# Fitting a minibinder to the helical face of SarZ

The binder covers a mostly helical surface of SarZ, an HTH-type transcriptional regulator from Lactonifactor. Hydrophobic side chains and exposed backbone lie in the middle of this patch, with lysines and arginines around the rim. Every structure and outcome here is computed, with the effect of each change inferred from a predicted interface and never measured.

Target: MNSIDLRNEIWDYTRSITGYMGKLFKPIIDDTGLTMIQIRILLELHHTEEQTVGTIGKTIGLASGNASSMCKRLEKDGYIARCRDTLDERVVKLTLTASGIRMVREIEQAVSEKYDPYIQQQPQEELREIRCGMEKLLHLLQCLCELTPEDD

Starting binder, 93 residues: SSSWAALFKLLSAAIEAARRSGGAKEVMKFLLRLLDEVSEDEDGDVSFFADDFKSVIEALEDDDDGDDEEIFDSLLSFLREKEDEFSFIFDSQ

The two are predicted to dock like this:
Amino acid sequence: MNSIDLRNEIWDYTRSITGYMGKLFKPIIDDTGLTMIQIRILLELHHTEEQTVGTIGKTIGLASGNASSMCKRLEKDGYIARCRDTLDERVVKLTLTASGIRMVREIEQAVSEKYDPYIQQQPQEELREIRCGMEKLLHLLQCLCELTPEDD
Amino acid sequence: SSSWAALFKLLSAAIEAARRSGGAKEVMKFLLRLLDEVSEDEDGDVSFFADDFKSVIEALEDDDDGDDEEIFDSLLSFLREKEDEFSFIFDSQ
């Protein structure tokens, strides 16, 4: 297997996986009235401590202006609270409100109710093999990135 | 493939034209209308892109702190990020 074959296979799988993930979660997301980007922000705030507008932007892949405007919208809608850091007013800290926490829990519950019965029927060894394969793939890609430290 | 490339070209050209001759508010209104028409794709990829782009535009419209240049930069940076995600996938179609 050469690098061109590996790249083509990774891109083919990535496209298919992204498509199926969307089909699986879109009905649940549509019921919330929020978009995928908005849900990703709430989920990240729930699962990762001490986020700011800047760190959320980097994690979600939104430029700082887009991240700032989206967080202001989510604050206006009652899902998050924005607070300037007392030591550095350029830093805007983010926390979930009670409504934000409820929204995340409702999404997680809806996902679990719909898909866990099927997932729990799968052999544990097959689920571990999938995880192991994904971890190995991620590690390989990280190593390749270290071989080509470009001006990105 | 060709429809994605045409879509990104159309969206980018509209934003650049608005930067030269119009206001950010007008281009955002045009983009929202265009994205509503585009979101009818049953295969989902275009619908997810359209939904996310509309939410970004709506957040920019609600943001009183942004000036027109920041809005144009935000719109173009979103397109650049999404083009990078999709360009390789759709080149093979």

The binder's helix 3 runs from target G22 and K26, across I37, to S69 and R73. Helix 4 meets the target between G61 and N66, and the tail reaches target W11. Each mutant is compared with the reference, the best design so far, which is initially the starting binder.

## 1. D52H

Binder D52, in helix 3, packs against target I37 and hydrogen-bonds to its backbone. Predicted binding is greatly diminished by the edit, and the model cannot place the binder reliably. A compact carboxylate suits a backbone NH, and the bulkier, largely neutral imidazole probably cannot reproduce that fit.

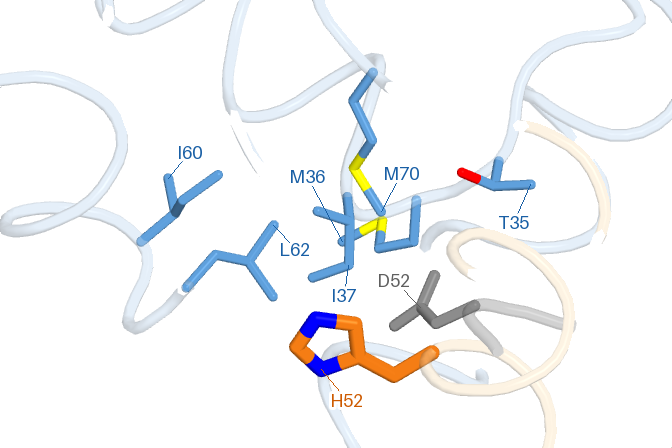
D52H beside target T35, M36 and I37, with the old side chain gray, the new one orange and target residues blue. In every panel, a dashed line is a polar contact in that particular model; the discussion ignores those that don't recur across predictions.

## 2. D63G+F78Y+F90M

Binder loop residue D63 hydrogen-bonds to target S69 and pairs with K72. F78, in helix 4, rests on target I37 and L62, while F90 in the tail grazes R15. The combination is predicted to be neutral for binding.

G63 and M90 make no lasting contact, Y78 keeps L62, and binder D62 gains a salt bridge to target K76. Gains and losses may be cancelling.

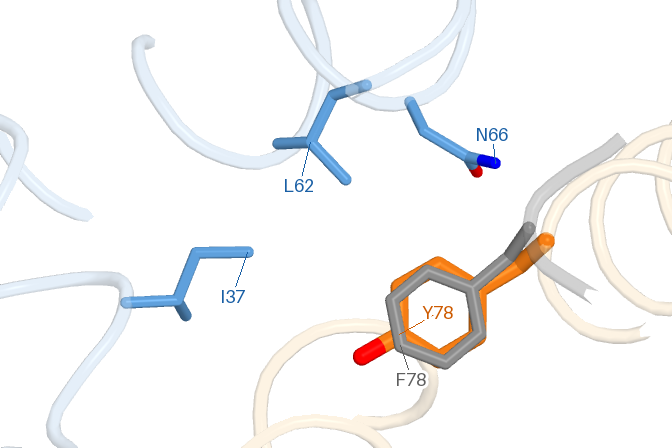
F78Y with target I37, L62 and N66.

## 3. F48M+V56R+F88D

In helix 3, F48 lies on target G22 and K26, and V56 brushes I37, N66 and M70. The tail's F88 leans on target W11. The predicted verdict is a badly impaired binder, with no dependable placement. Arginine crowded against hydrophobic residues and aspartate facing a tryptophan are both plausible causes.

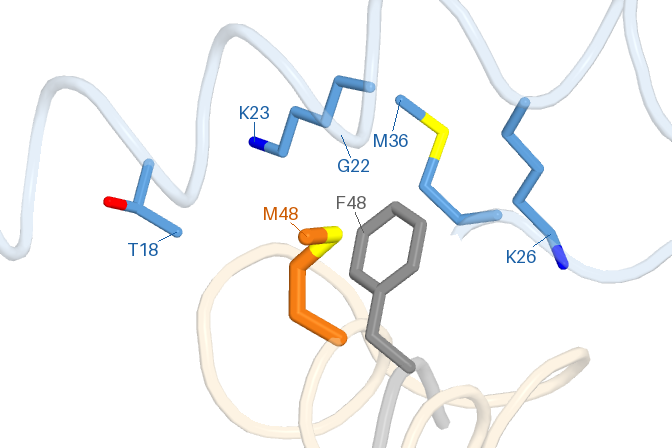
F48M with target G22, K26 and M36.

## 4. S74T

Binder S74, in helix 4, has a backbone hydrogen bond with target N66. With threonine here, predicted binding suffers severely and the complex becomes uncertain. Only a methyl group is added, so branching at the beta carbon may crowd this close approach or disturb the helix.

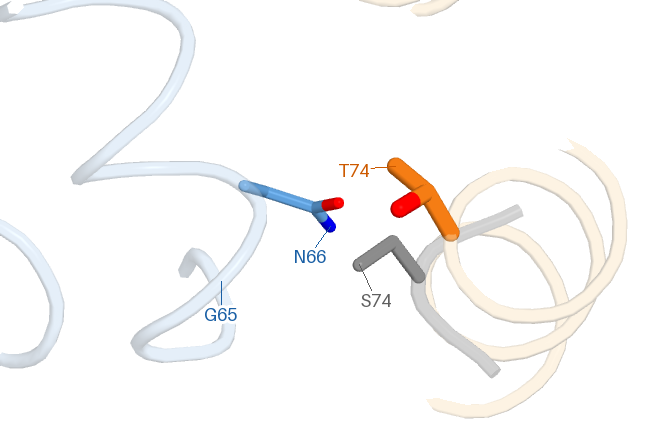
S74T with target G65 and N66.

## 5. F78Y

Binder F78, which sits against target I37 and L62, now changes alone. Predicted affinity turns out higher, and this mutant becomes the reference.

Y78 retains L62 but leaves I37, and binder D52 gains packing against target M36. The hydroxyl has no evident partner, so the benefit may come from slightly different seating. In mutant 2, D63G, F90M or both apparently offset it.

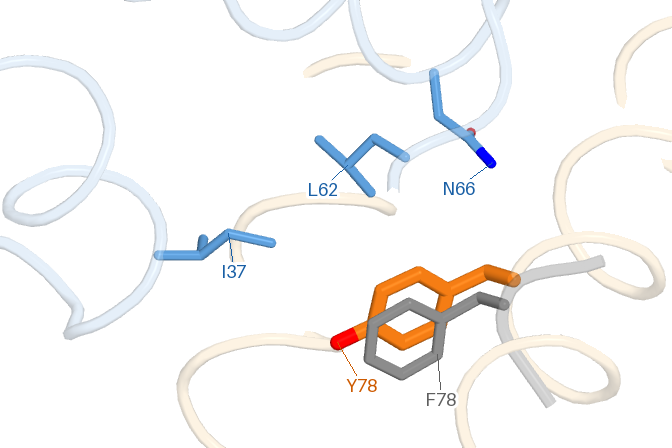
F78Y with target I37, L62 and N66.

## 6. F48L+S74N+I89F

In the new reference, binder F48 covers target G22, K26, I29 and M36. S74 has its backbone bond with target N66, and I89 in the tail touches R15. Predicted binding is enhanced, and all three edits carry forward.

L48 keeps G22 and K26, N74 preserves the bond while packing against G65 and N66, and F89 settles on T14. Binder D52 loses a hydrogen bond to target T35. Asparagine has no beta branch, which fits the reading of S74T, but no single edit can take the credit.

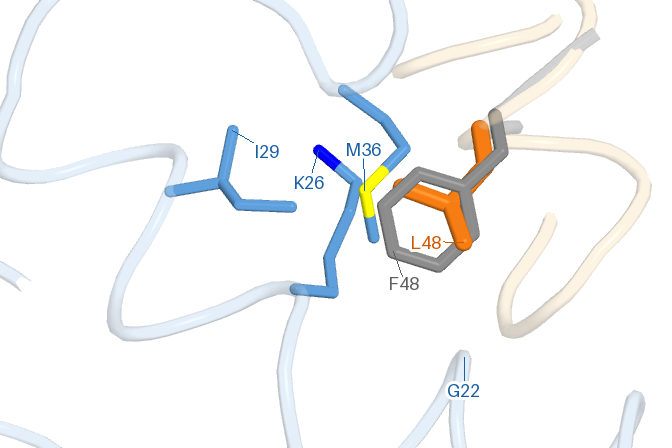
F48L with target G22, K26, I29 and M36.

## 7. E40K+G44V+F88P

Binder E40, in helix 2, makes no stable contact. G44, in helix 3, just reaches target K23, and F88 rests on W11. The set is predicted to be favorable for binding and becomes the reference.

V44 now packs against target G22, K23 and K26, P88 stays on W11, and K40 remains unengaged. Valine plausibly fills the space over the target's glycine and between the lysine stems, although its contribution is not isolated.

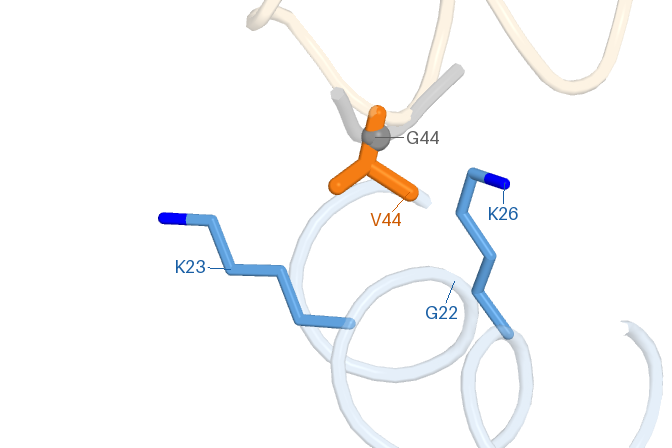
G44V with target G22, K23 and K26.

## 8. D51K+L60N+G66L

In helix 3, D51 sits near the like-charged target D30, and L60 skims N66 and S69. Binder loop residue G66 has no steady partner. The model's verdict is an equivalent binder, so the reference stays.

K51 forms a salt bridge with target D30 but approaches K26, perhaps exchanging one repulsion for another. N60 hydrogen-bonds to target N66 and L66 grazes S69, without net benefit.

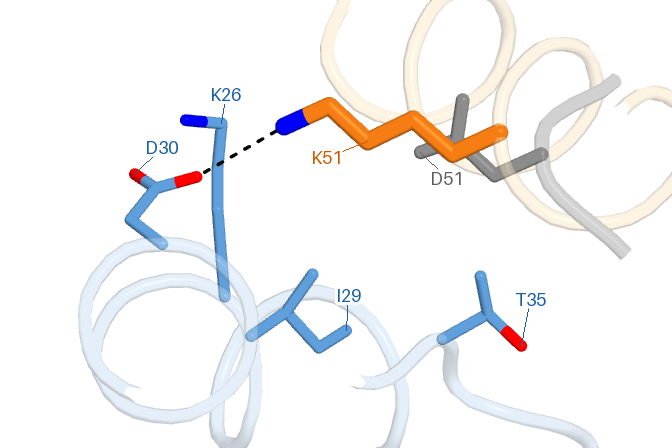
D51K with target K26 and D30.

## 9. D45N+A59L+F90Y

Binder D45 lightly touches target T18 and G19, and A59, further along helix 3, nestles against S69 and M70. F90 is free of the target. Predicted binding suffers heavily, and no credible arrangement emerges. Leucine is the likeliest culprit, since it adds bulk where a methyl group already reaches the target.

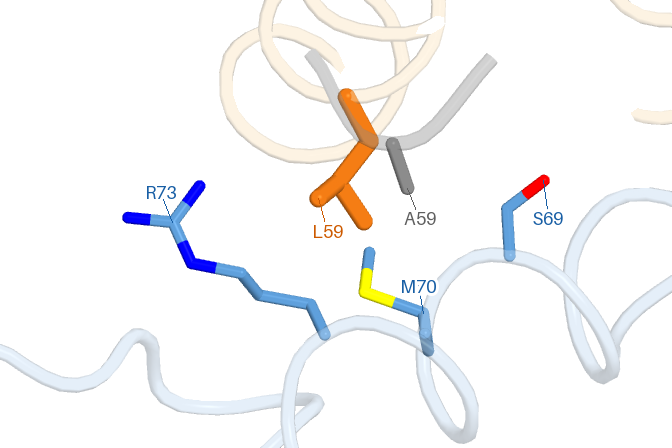
A59L with target S69, M70 and R73.

## 10. S2N

Binder S2, in helix 1, lies away from the interface. Computed affinity is essentially unchanged, and N2 finds no partner either. Binder S55 loses its packing against target Q38 even with this remote edit, which suggests that contact is marginal.

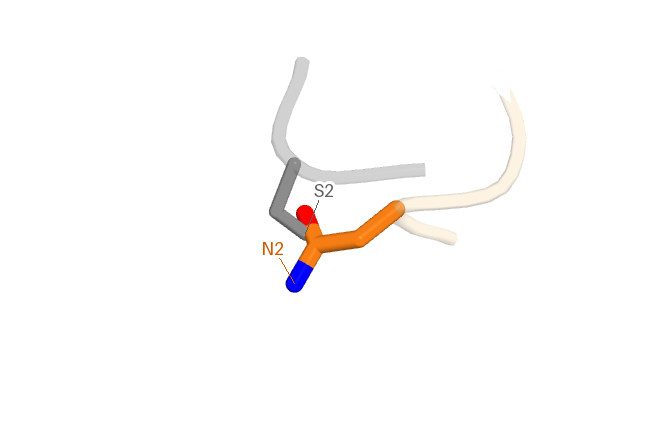
S2N, with no target residue near enough to draw.

## 11. Y78S+E81Y+F90M

In helix 4, Y78 rests on target L62, while E81 packs against L62 and A63 and hydrogen-bonds to the A63 backbone. Binder F90 is unengaged. Predicted binding is sharply diminished.

S78 only grazes target N66, Y81 shifts to G61 and a bond with the I60 backbone, and M90 reaches W11. Neither helix 4 position now covers L62, a likely reason for the drop.

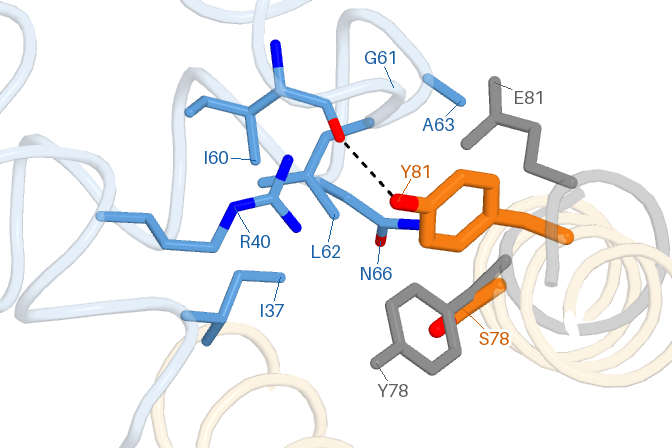
Y78S and E81Y with target I60, G61, L62, A63 and N66.

## 12. D52N+E58D+L60K

Binder D52 packs against target M36 and I37 and hydrogen-bonds to the backbone of both. Further down helix 3, E58 brushes target R73, and L60 brushes N66 and S69. The combination is predicted to be strongly unfavorable.

N52 holds only I37, and binder V44 and L48 lose target K26. D58 changes little, while K60 gains hydrogen bonds to target G65, N66 and S69. These apparently cannot compensate, perhaps because an amide lacks the two accepting oxygens of a carboxylate.

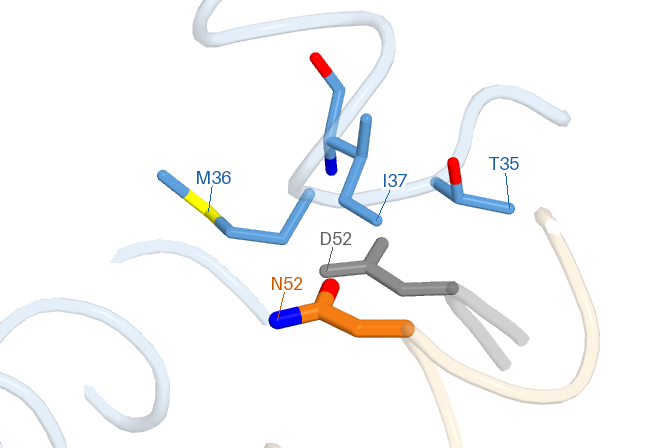
D52N with target T35, M36 and I37.

## 13. S1V+V44L+D52S

Binder S1 makes no stable contact, V44 covers target G22, K23 and K26, and D52 grips the backbone of M36 and I37. The predicted verdict is a much poorer binder.

V1 stays free, L44 loses G22, and S52 scarcely reaches I37. Serine is probably too short to make the backbone bonds, though V44L may add to the damage.

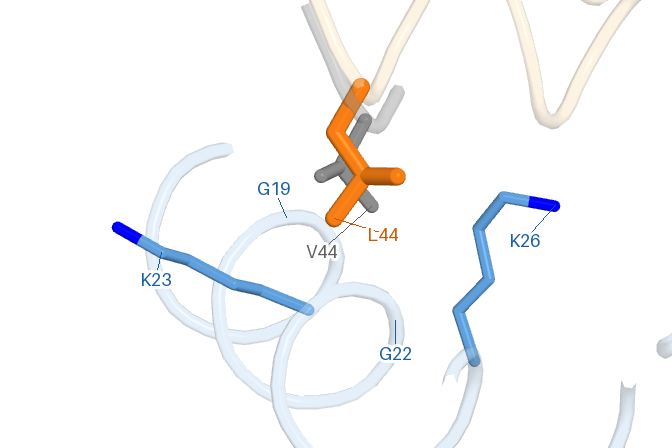
V44L with target G22, K23 and K26.

## 14. E81A+S87A+D91L

Binder E81 engages target L62 and A63, while S87 and D91 in the tail have no steady partners. Predicted binding is about the same.

A81 merely grazes target G61, A87 stays free, and L91 packs against W11. Either the glutamate's contacts are worth little or the new leucine makes up for them.

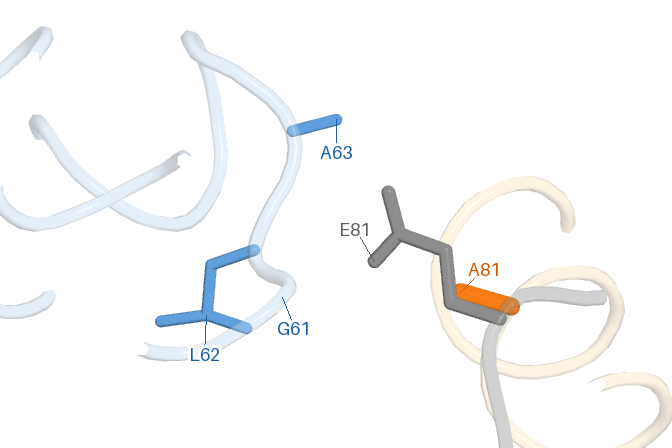
E81A with target G61, L62 and A63.

## 15. S77T

Binder S77, in helix 4, lightly touches target A63 and N66. Predicted affinity turns out much as before, with T77 just reaching A63. This looser position seems to have room for the methyl group that position 74 does not tolerate.

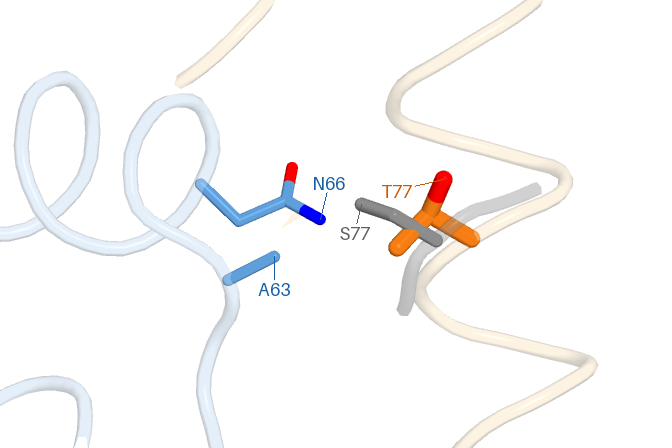
S77T with target A63 and N66.

## 16. L48R+D63E+E81V

Binder L48 lies on target G22, K26 and M36. D63 bonds to target S69 and K72, and E81 contacts L62 and A63. Predicted binding is diminished.

R48 retains only M36, and V81 barely reaches G61. E63 preserves the aspartate's interactions, but binder D65 loses its salt bridge to target K72, and D52 its packing on M36. A positive charge near target K26 is a reasonable suspect, though any of the edits could contribute.

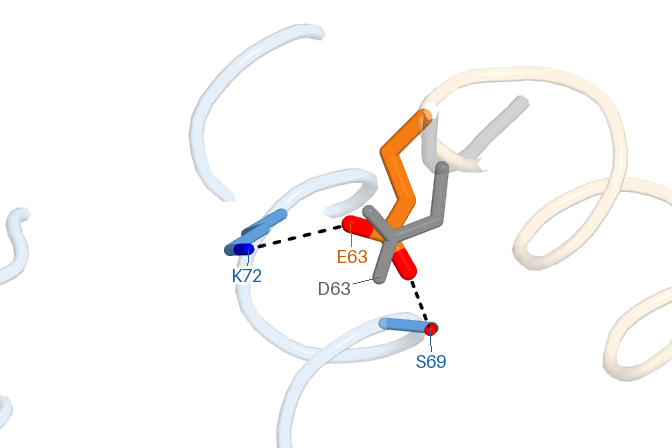
D63E with target S69 and K72.

## 17. F90I

Binder F90 has no persistent contact with the target. The edit is predicted to be neutral for binding. I90 is equally unengaged, so exchanging one hydrophobic side chain for another probably matters little here.

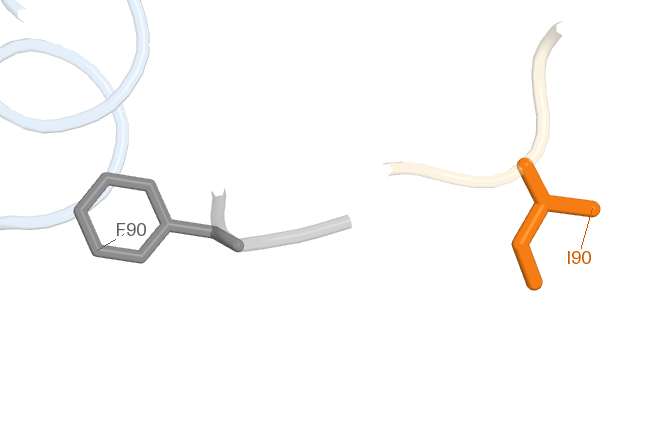
F90I, with the old binder laid onto the new pose and no target residue near enough to draw.

## 18. D52W+N74K+E81W

Binder D52 holds the backbone of target M36 and I37, N74 fits against G65 and N66, and E81 meets L62 and A63. The computed verdict is a severely impaired binder that cannot be placed with confidence. Losing the aspartate could be enough, and all three edits add bulk at close contacts.

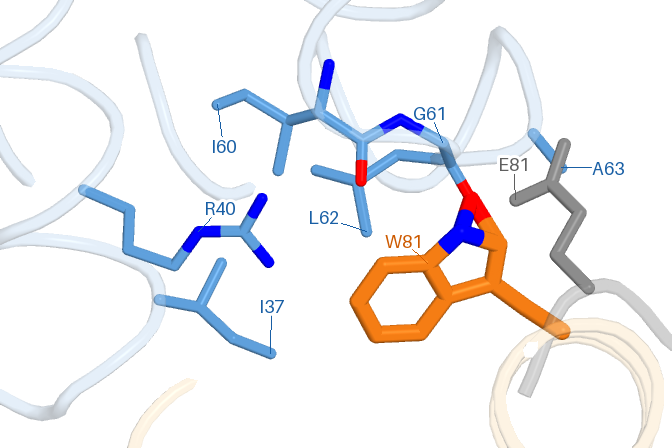
E81W with target I60, G61, L62 and A63.

## What this surface wants

The best design is mutant 7, carrying E40K+G44V+F48L+S74N+F78Y+F88P+I89F. It is predicted to bind far better than the starting binder, with a confidently modelled interface.

Final binder: SSSWAALFKLLSAAIEAARRSGGAKEVMKFLLRLLDEVSKDEDVDVSLFADDFKSVIEALEDDDDGDDEEIFDNLLSYLREKEDEFSPFFDSQ

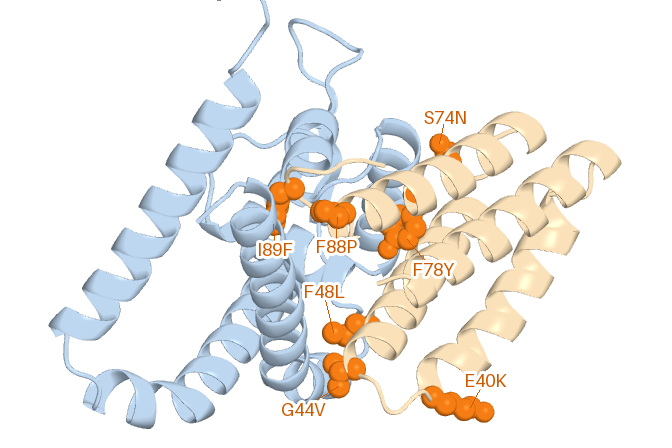
The final complex, with the target pale blue, the binder pale orange and side chains that differ from the start as orange spheres.

The predictions favor aspartate at binder position 52, facing the backbone of target M36 and I37. Every mutant that replaces it fares far worse, although only histidine is tested alone. They also favor tyrosine at 78 against target L62, the only gain traced to a single edit, and an unbranched serine or asparagine at 74 beside target N66.

With less certainty, they favor modest hydrophobic side chains at binder 44 and 48 over target G22 and K26, and small ones at 56 and 59 against target M70. The best design also sets acidic residues at 62, 63 and 65 opposite target K72 and R73, and nonpolar ones at 88 and 89 on target W11 and T14. Binder positions 2, 77 and 90 tolerate conservative changes.

The predictions argue against threonine at binder 74 and, more tentatively, against arginine at 48 or 56, bulk at 59, and leaving target L62 uncovered. Extra hydrogen bonds or salt bridges at the rim bring no predicted gain by themselves in the combinations tried, so the close central fit comes first.